The target is an archaeal peptide methionine sulfoxide reductase, MsrA.

Target sequence: MERAVFGGGCFWCVEGAFKQLKGVHSALPGYAGGEDPSPTYESVCRGKTGHAEVVEVMFDAEEISYSTLLEVFFTVHDPTQLNRQGNDIGTQYRSAIYTTSPSQDETAREISKQMQAYWKQPIVTEIAPLSNYHEAEPYHHDYYARNPNQGYCMAVVGPKLRKVRQKHAHLYRQ

Starting nanobody, numbered sequentially like the target: QVQLQESGGGLVQAGGSLRLSCAASGSVFGIKAMGWYRQAPGKQREFVAISLTRGTFYAGSVKGRFTISRDNAKNTVYLQMNSLEPEDTAVYYCNVFIGYRDYWGQGTQVTVSA

In silico complex, binder last:
């Protein structure tokens, strides 16, 4: 199992994008990239921890490549929005790829450069080694699957996931 | 620890208008969204409208007839309901979304007569 960590705004959106991919064992909401050793949702939300909302993806590299995960990542969110994602404003919602190997770092930079062709504005995704990862509170796990008719889920999460499923249909479990 | 005070419901004839309001108080730091749901007799609660930090989103059945707005200084959300139809009859619930959790008002009855 290989480990990938992505921030792309609300971690429910990012979790939903990865959770049902063939070759993905788990997708768990978390916090990473800041200095605070004991983040909570509340402290991260106040903007003082330096952490981003992220999803930890455990995947079988023989079933799905890191490059394919990056394509899904760039589909689920707008990587050109500095310190926000749509209606979610704050450094915790920044676009980020936290790498777990030099090979991941190299691939992330290459794919990000290729993805620039799809965006008029510069991609501002942070690419850095993974640091200070913490799993988010259990309440956040699998939230969209349990609550698809919740208003934020309908307004924000659902549309993003429909876009990802349309573009990458062959990657998803039935 | 979040209190929601709803007002504005009532009885109105078809084609009429009502304005709902809902003020949030208590632990209201970091509201991500404020909105309205409704539940007609014998049906499940359904989404009506939501006001995000930027932008709004409406159920298809009310789009063009209902307008959601909010006053961030007062943590108050409004639903202007125009061109009301008997099918809009329901209990309308205020919703506040904070910390990835939903908080609900008691509901206010809206009845649209033919």
């Amino acid at each position: 199992m290989e480990r990938a960590v992505f921030g792309g705004g609300c971690f429910w959106c990012v979790e939903g994008a990865f959770k049902q991919l063939k070759g993905v064992h788990s997708a768990l909401p978390g916090y990473a990239g800041g200095e605070d050793p004991s983040p909570t949702y509340e402290s991260v939300c106040r903007g003082k921890t330096g952490h981003a909302e992220v999803v930890e993806v455990m995947f079988d590299a023989e079933e799905i490549s890191y490059s394919t995960l990056l394509e899904v990542f760039f589909t689920v969110h707008d990587p050109t929005q500095l310190n926000r994602q749509g209606n979610d404003i704050g450094t915790q919602y920044r676009s980020a790829i936290y790498t777990t190997s030099p090979s991941q770092d190299e691939t992330a930079r290459e794919i990000s450069k290729q993805m620039q062709a799809y965006w008029k504005q510069p991609i501002v995704t942070e690419i850095a080694p993974l640091s200070n990862y913490h799993e988010a509170e259990p309440y956040h796990h699998d939230y969209y699957a349990r609550n698809p008719n919740q208003g934020y889920c309908m307004a924000v999460v659902g549309p993003k996931l429909r876009k990802v499923r349309q573009k990458h249909a062959h990657l998803y479990r039935q | 620890q979040v209190q929601l005070q709803e007002s504005g419901g009532g009885l109105v004839q078809a084609g009429g208008s009502l304005r709902l309001s809902c003020a949030a108080s208590g632990s209201v730091f970091g509201i991500k969204a404020m909105g309205w749901y409704r539940q007609a007799p014998g049906k499940q609660r359904e989404f009506v409208a939501i006001s995000l930090t930027r932008g709004t989103f409406y159920a298809g059945s009310v789009k063009g007839r209902f307008t959601i707005s909010r006053d961030n200084a007062k943590n108050t959300v409004y639903l202007q309901m125009n061109s009301l139809e008997p099918e809009d009859t329901a209990v309308y619930y205020c919703n506040v979304f904070i910390g990835y959790r939903d908080y609900w008002g008691q509901g206010t009855q809206v009845t649209v007569s033919a």

All structures and binding effects described here were computed rather than measured.

## Mutant 1: K32M/T53L/F57I/Y100K

K32M/T53L/F57I/Y100K on the binder sent predicted binding far below the running best, the starting design. No reliable pose emerged. Binder K32 had formed a salt bridge with target D88, which methionine cannot do, and binder Y100 had nestled among target C10, F11, W12, Y41, E53 and H140. No single change could be blamed.

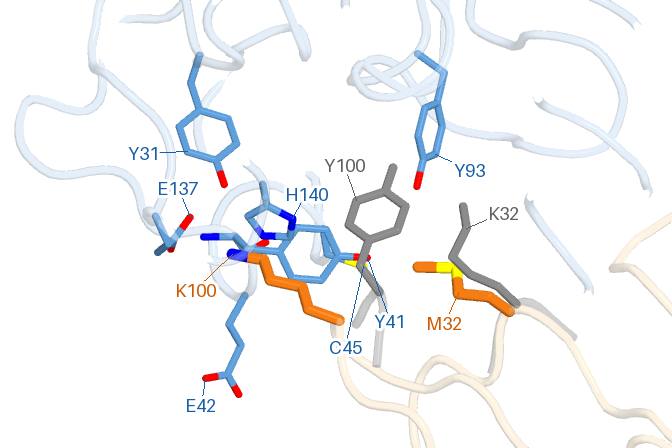
Y100K and K32M laid onto the earlier pose near target Y41, Y93 and H140, with old side chains gray, new ones orange and target residues blue. These views use one predicted model apiece and draw its polar contacts as dashes; a bond that most other predictions lack is treated as absent in the text.

## Mutant 2: L52I/F57R/F97M/Y100R

The predicted outcome of L52I/F57R/F97M/Y100R was a greatly destabilized complex, with no dependable pose. Binder F57 had rested on target M154 and A155, and binder F97 on target W12, Q150 and Y152. Removing several aromatic rings while adding positive charge may have suited these largely nonpolar surfaces poorly.

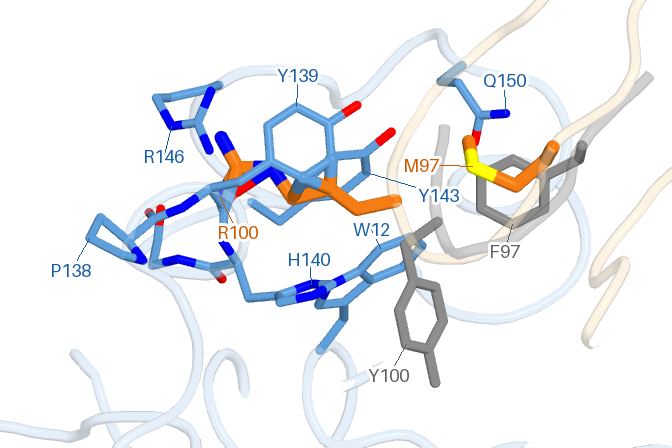
Y100R and F97M near target W12, Y139, H140 and Q150.

## Mutant 3: R54A/G55E/F97I/R101Y

With R54A/G55E/F97I/R101Y, the binder was predicted to hold the target far less firmly and could not be placed reliably. Binder R54 had hydrogen-bonded through its backbone to target N87 while sitting near the like-charged target R84. Any relief from removing that charge did not rescue the combination.

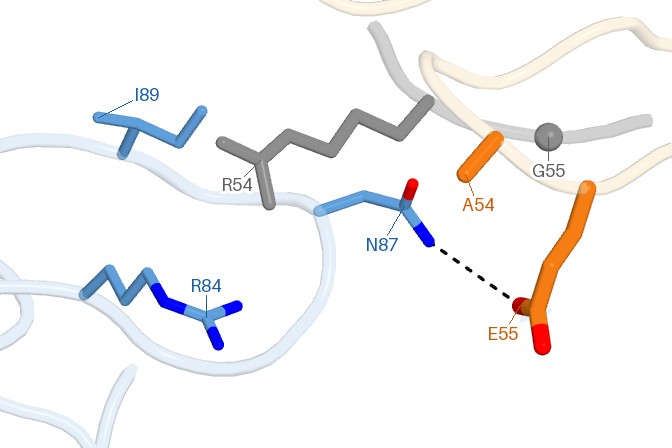
R54A and G55E near target R84, N87 and I89.

## Mutant 4: Y100H

When introduced into CDR3, Y100H impaired predicted binding. The smaller histidine stayed against target W12, Y41 and H140 and hydrogen-bonded to Y41, but it lost tyrosine's packing on target C10 and F11 and its hydrogen bond to E53.

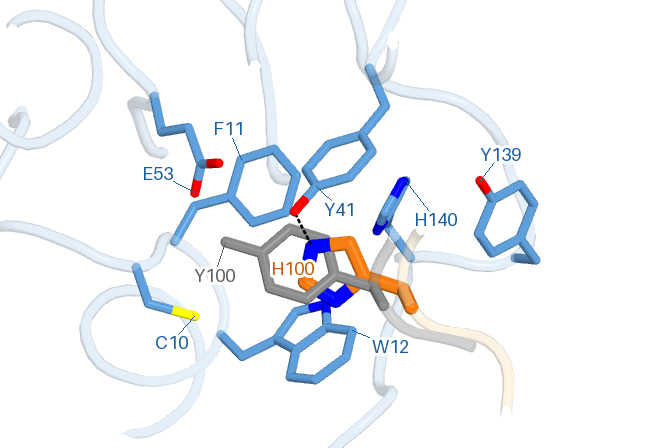
Y100H among target F11, W12, Y41, E53 and H140.

## Mutant 5: Y100V

Y100V on the binder left predicted binding about level with the running best, which stayed the starting design. Valine also gave up target C10, F11 and E53, so those losses alone could not explain histidine's result. Its packing on target W12, Y139 and Y143, with a backbone hydrogen bond to Y143, may have compensated.

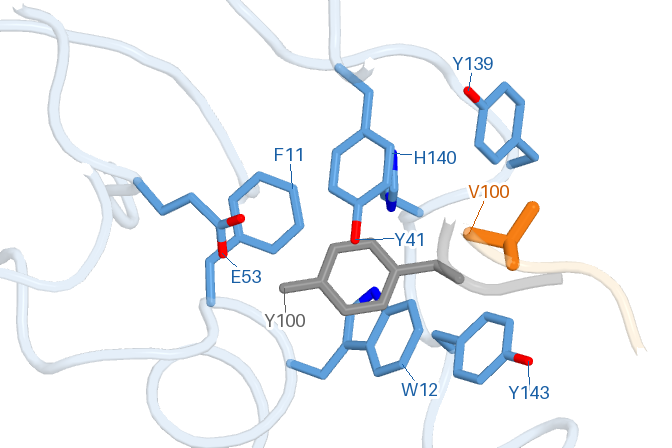
Y100V near target W12, Y139 and Y143.

## Mutant 6: F57L

The predicted outcome of F57L was a more stable complex, and this mutant became the running best. The CDR2 leucine only grazed target N87, A155 and V156, but the pose shifted. Binder framework residues Y37 and F47 gained packing, Y37 on target G151 and M154 and F47 on A155, while binder F29 left target R46. The smaller side chain probably let the framework settle against this helix.

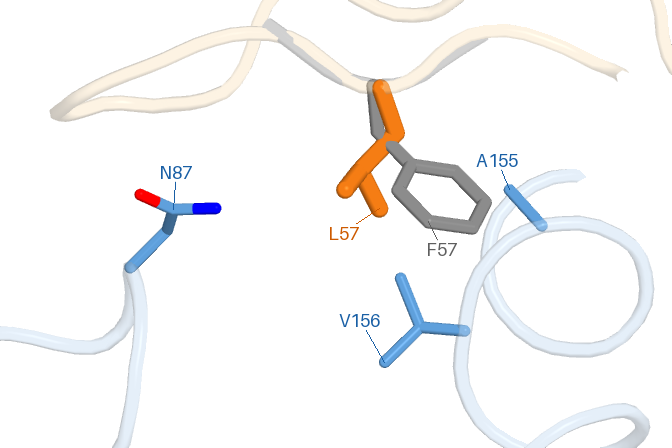
F57L near target N87, A155 and V156, with the old binder laid onto the new pose.

## Mutant 7: L52S/R54K/G55P/D102N

With L52S/R54K/G55P/D102N, the modelled binder held the target far less firmly and had no trustworthy pose. Binder L52 had packed on target N87 and Y152. Serine offers little nonpolar surface for that job, and proline could have distorted CDR2, but the changes were not separated.

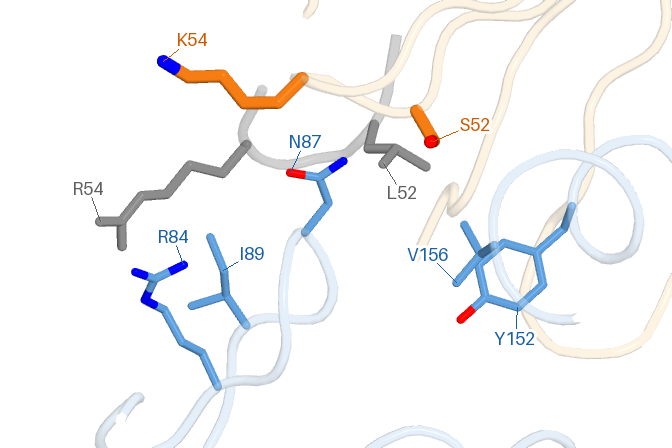
L52S and R54K near target R84, N87, I89 and Y152.

## Mutant 8: L52R

When introduced alone, L52R severely impaired predicted binding and left the pose unresolved. Although the acidic target D88 lay nearby, a long, charged arginine probably fitted badly where leucine had lain against target N87 and Y152.

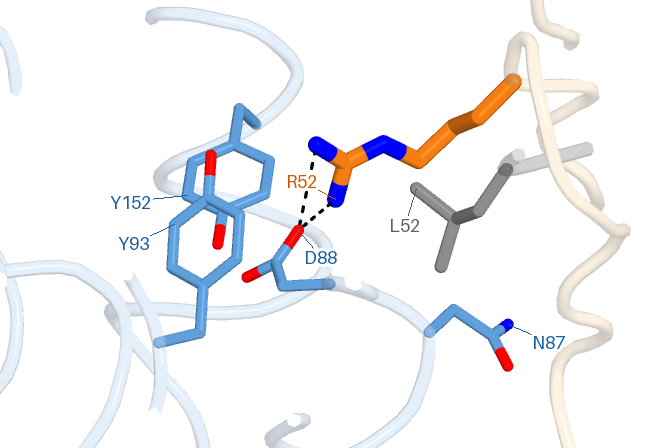
L52R near target N87, D88 and Y152.

## Mutant 9: G99F

G99F on the binder took predicted binding far below the running best. Glycine had only brushed target Y41, whereas phenylalanine packed on target E42. Meanwhile, binder K32 traded its hydrogen bond to target Y41 for one to Y93. These contacts did not account for so large a drop.

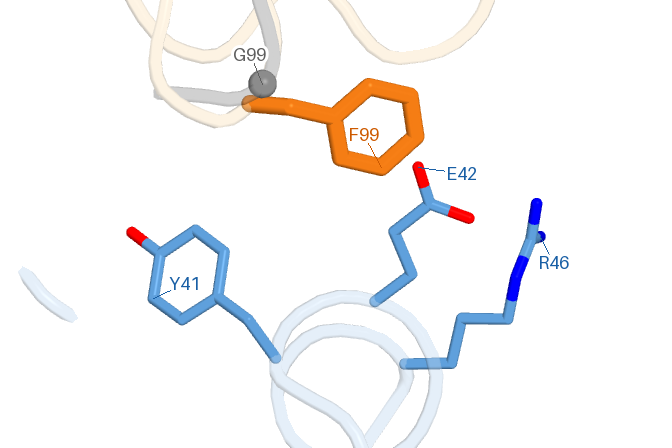
G99F near target Y41, E42 and R46.

## Mutant 10: N95T

The predicted outcome of N95T was a greatly destabilized complex with no reliable pose. Binder N95, at the base of CDR3, had made only glancing contact with target G151. Its role may therefore have been to support the loop's shape.

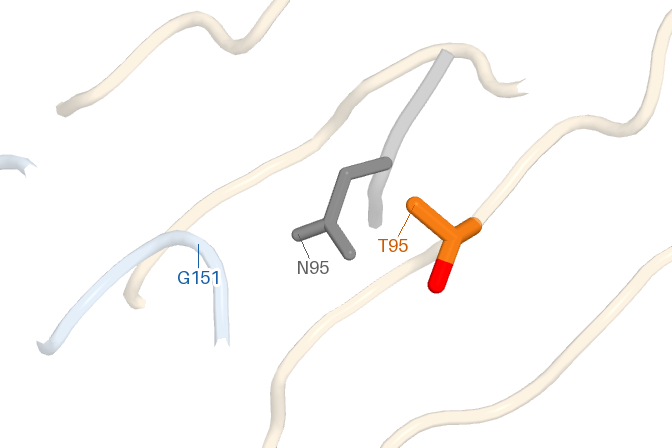
N95T near target G151.

## Mutant 11: F97L

With F97L, the binder was predicted to hold the target more firmly, and the change joined F57L in the running best. Phenylalanine had packed on target W12 and Y152, while leucine kept only Y152. The contacts did not explain the gain, though a smaller side chain may have eased crowding.

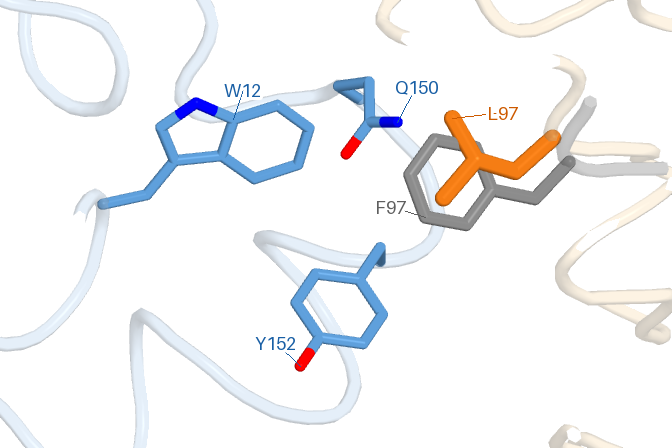
F97L near target W12, Q150 and Y152.

## Mutant 12: A33M

When introduced into CDR1, A33M improved predicted binding and was carried forward. Alanine had made no lasting contact, but methionine reached target G151 and Y152. Binder framework residues R45 and W104 also gained packing on target M154. The flexible, nonpolar side chain probably filled space beside the target's glycine.

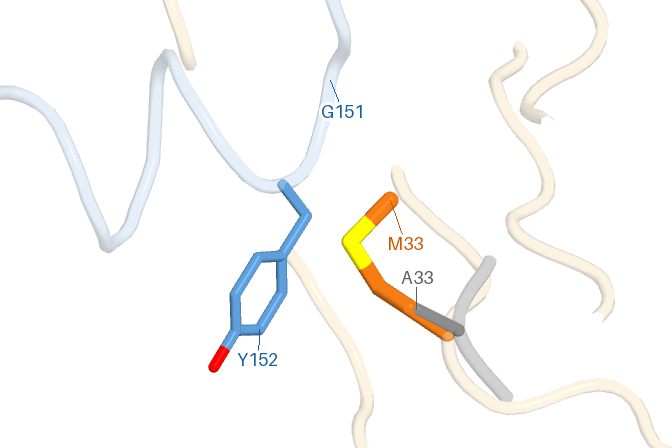
A33M against target G151 and Y152.

## Mutant 13: G30F/G55S/G99L/Y100H

G30F/G55S/G99L/Y100H on the binder raised predicted binding above the running best, and all four changes were kept. Binder F30 reached target C45 and R46, where glycine had made no steady contact. Binder S55 hydrogen-bonded to the backbone of target N87, and binder L99 packed on target Y41 and E42.

Binder H100 added packing on target Y41 while keeping the W12, Y139 and Y143 contacts that tyrosine had by then adopted. Y100H alone had lowered predicted binding in the starting design, so here it was either suited to the new context or carried by the other changes.

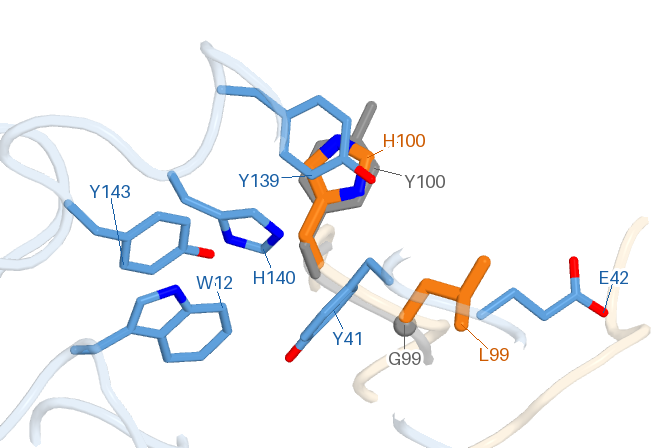
Y100H and G99L near target W12, Y41, E42, Y139 and Y143.

## Mutant 14: N95P

The predicted outcome of N95P was a far less stable complex, without a dependable pose. Asparagine had only skimmed target G151 and Y152. Proline restricts the backbone and lacks an amide hydrogen, so, like threonine, it may have disturbed the base of CDR3.

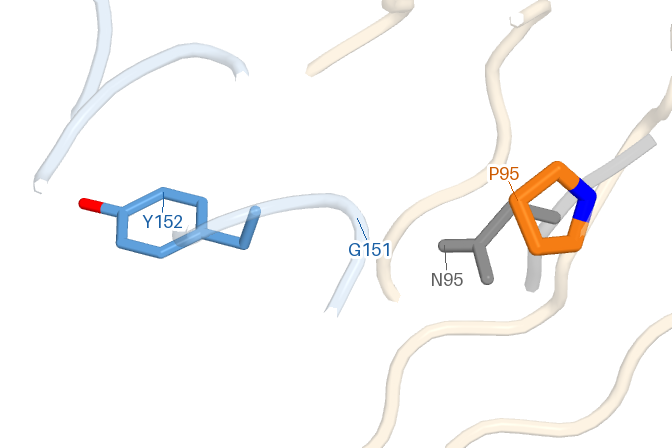
N95P laid onto the earlier pose near target G151 and Y152.

## Mutant 15: L52I

With L52I, the modelled binder held the target about as firmly, and the change was not kept. Isoleucine packed on target N87 and Y152 as leucine had. Set beside L52R, this suggested that a medium-sized nonpolar side chain mattered more than its exact branching.

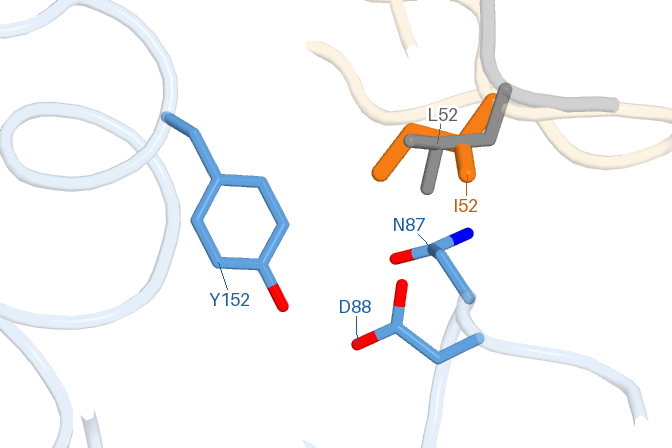
L52I near target N87, D88 and Y152.

## Mutant 16: D102S

When introduced into this binder, D102S had little effect on predicted binding, and the running best stood. Serine lost aspartate's packing on target Q150 and its hydrogen bond to the G151 backbone. The pose shifted, and binder F30 left target R46, but binder F29 gained target E42, C45 and R46, possibly offsetting the losses.

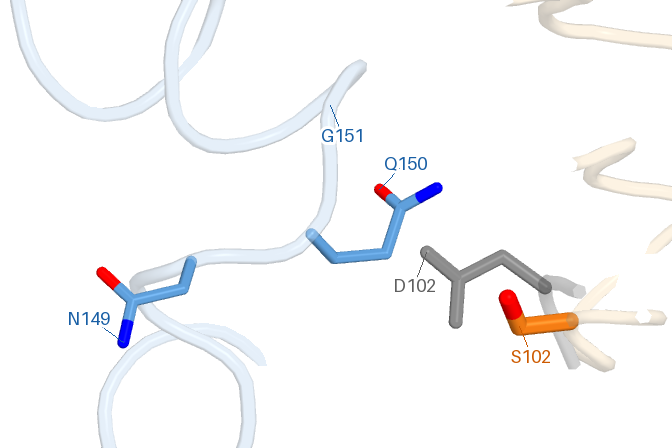
D102S near target N149, Q150 and G151.

## Mutant 17: N95K

N95K on the binder lowered predicted binding against the running best. Lysine only grazed target G151, and the pose shifted, with binder K32 losing target Y41 and C45. Similar losses had been tolerated with D102S, so an indirect effect on CDR3 again seemed plausible.

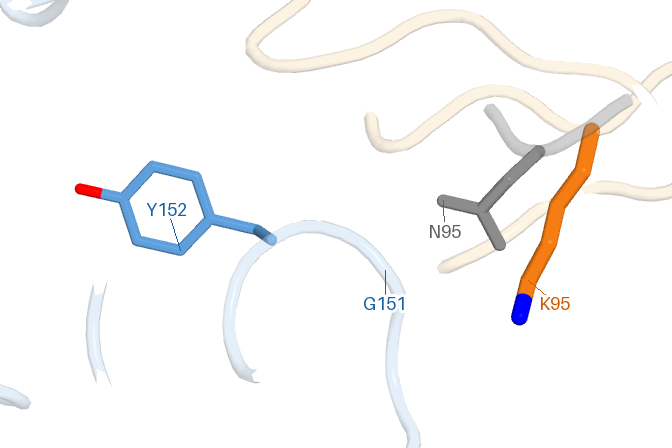
N95K near target G151 and Y152.

## Mutant 18: F30L/L57I/L97Y/D102K

The predicted outcome of F30L/L57I/L97Y/D102K was a greatly destabilized complex with no reliable pose. The mutant shrank the binder side chain lying on target C45 and R46, returned a bulky ring to the position facing target Y152, and reversed a charge beside target Q150. Their individual effects remained unknown.

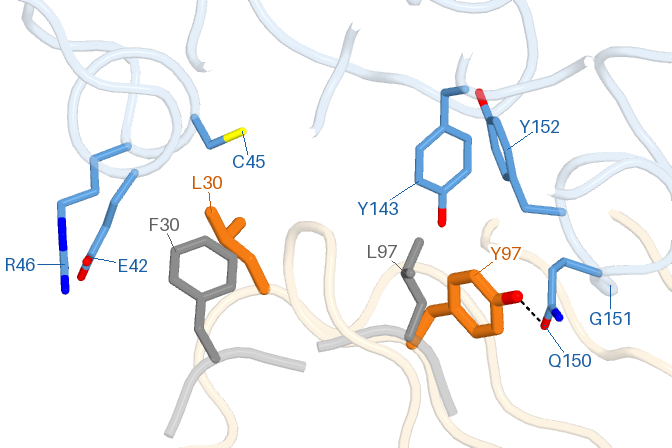
L97Y and F30L near target C45, R46, Q150 and Y152.

## What the predictions favor

The best design overall was mutant 13, carrying G30F/A33M/G55S/F57L/F97L/G99L/Y100H. It had a confidently modelled interface and was predicted to bind far better than the starting design.

Final sequence: QVQLQESGGGLVQAGGSLRLSCAASGSVFFIKMMGWYRQAPGKQREFVAISLTRSTLYAGSVKGRFTISRDNAKNTVYLQMNSLEPEDTAVYYCNVLILHRDYWGQGTQVTVSA

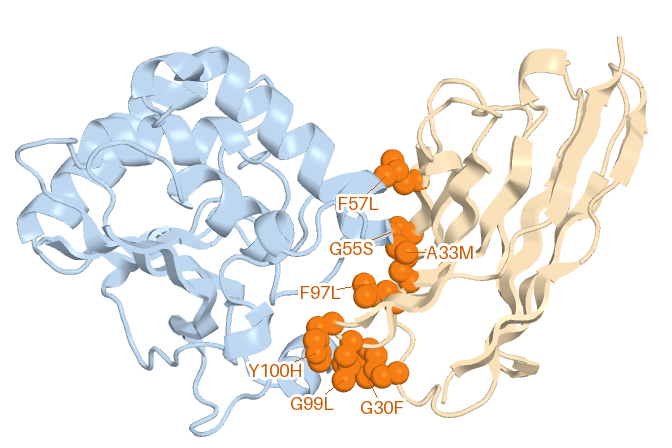
The whole final complex, with the target pale blue, the binder pale orange and side chains that differ from the start as orange spheres.

The predictions favored mostly nonpolar coverage of the target helix bearing G151, Y152, M154 and A155, supplied by binder M33, L97, I50 and the framework residues Y37, F47 and W104. Fit appeared to matter more than size: methionine surpassed alanine at binder position 33, yet leucine surpassed phenylalanine at 57 and 97. Beside target N87 and Y152, binder position 52 suited leucine or isoleucine.

Binder F30, K32 and L99 covered the target helix from Y41 to R46, H100 lay among the aromatic target residues W12, Y41 and Y139, and S55 hydrogen-bonded to the target's N87 loop. The side chains at 30, 55, 99 and 100 were favored only as a set, while the hydrogen bond from binder D102 appeared dispensable.

The changes the predictions argued against were arginine at binder position 52, phenylalanine at 99, histidine at 100 alone in the starting design, and every replacement tried for N95, even though that asparagine scarcely touched the target.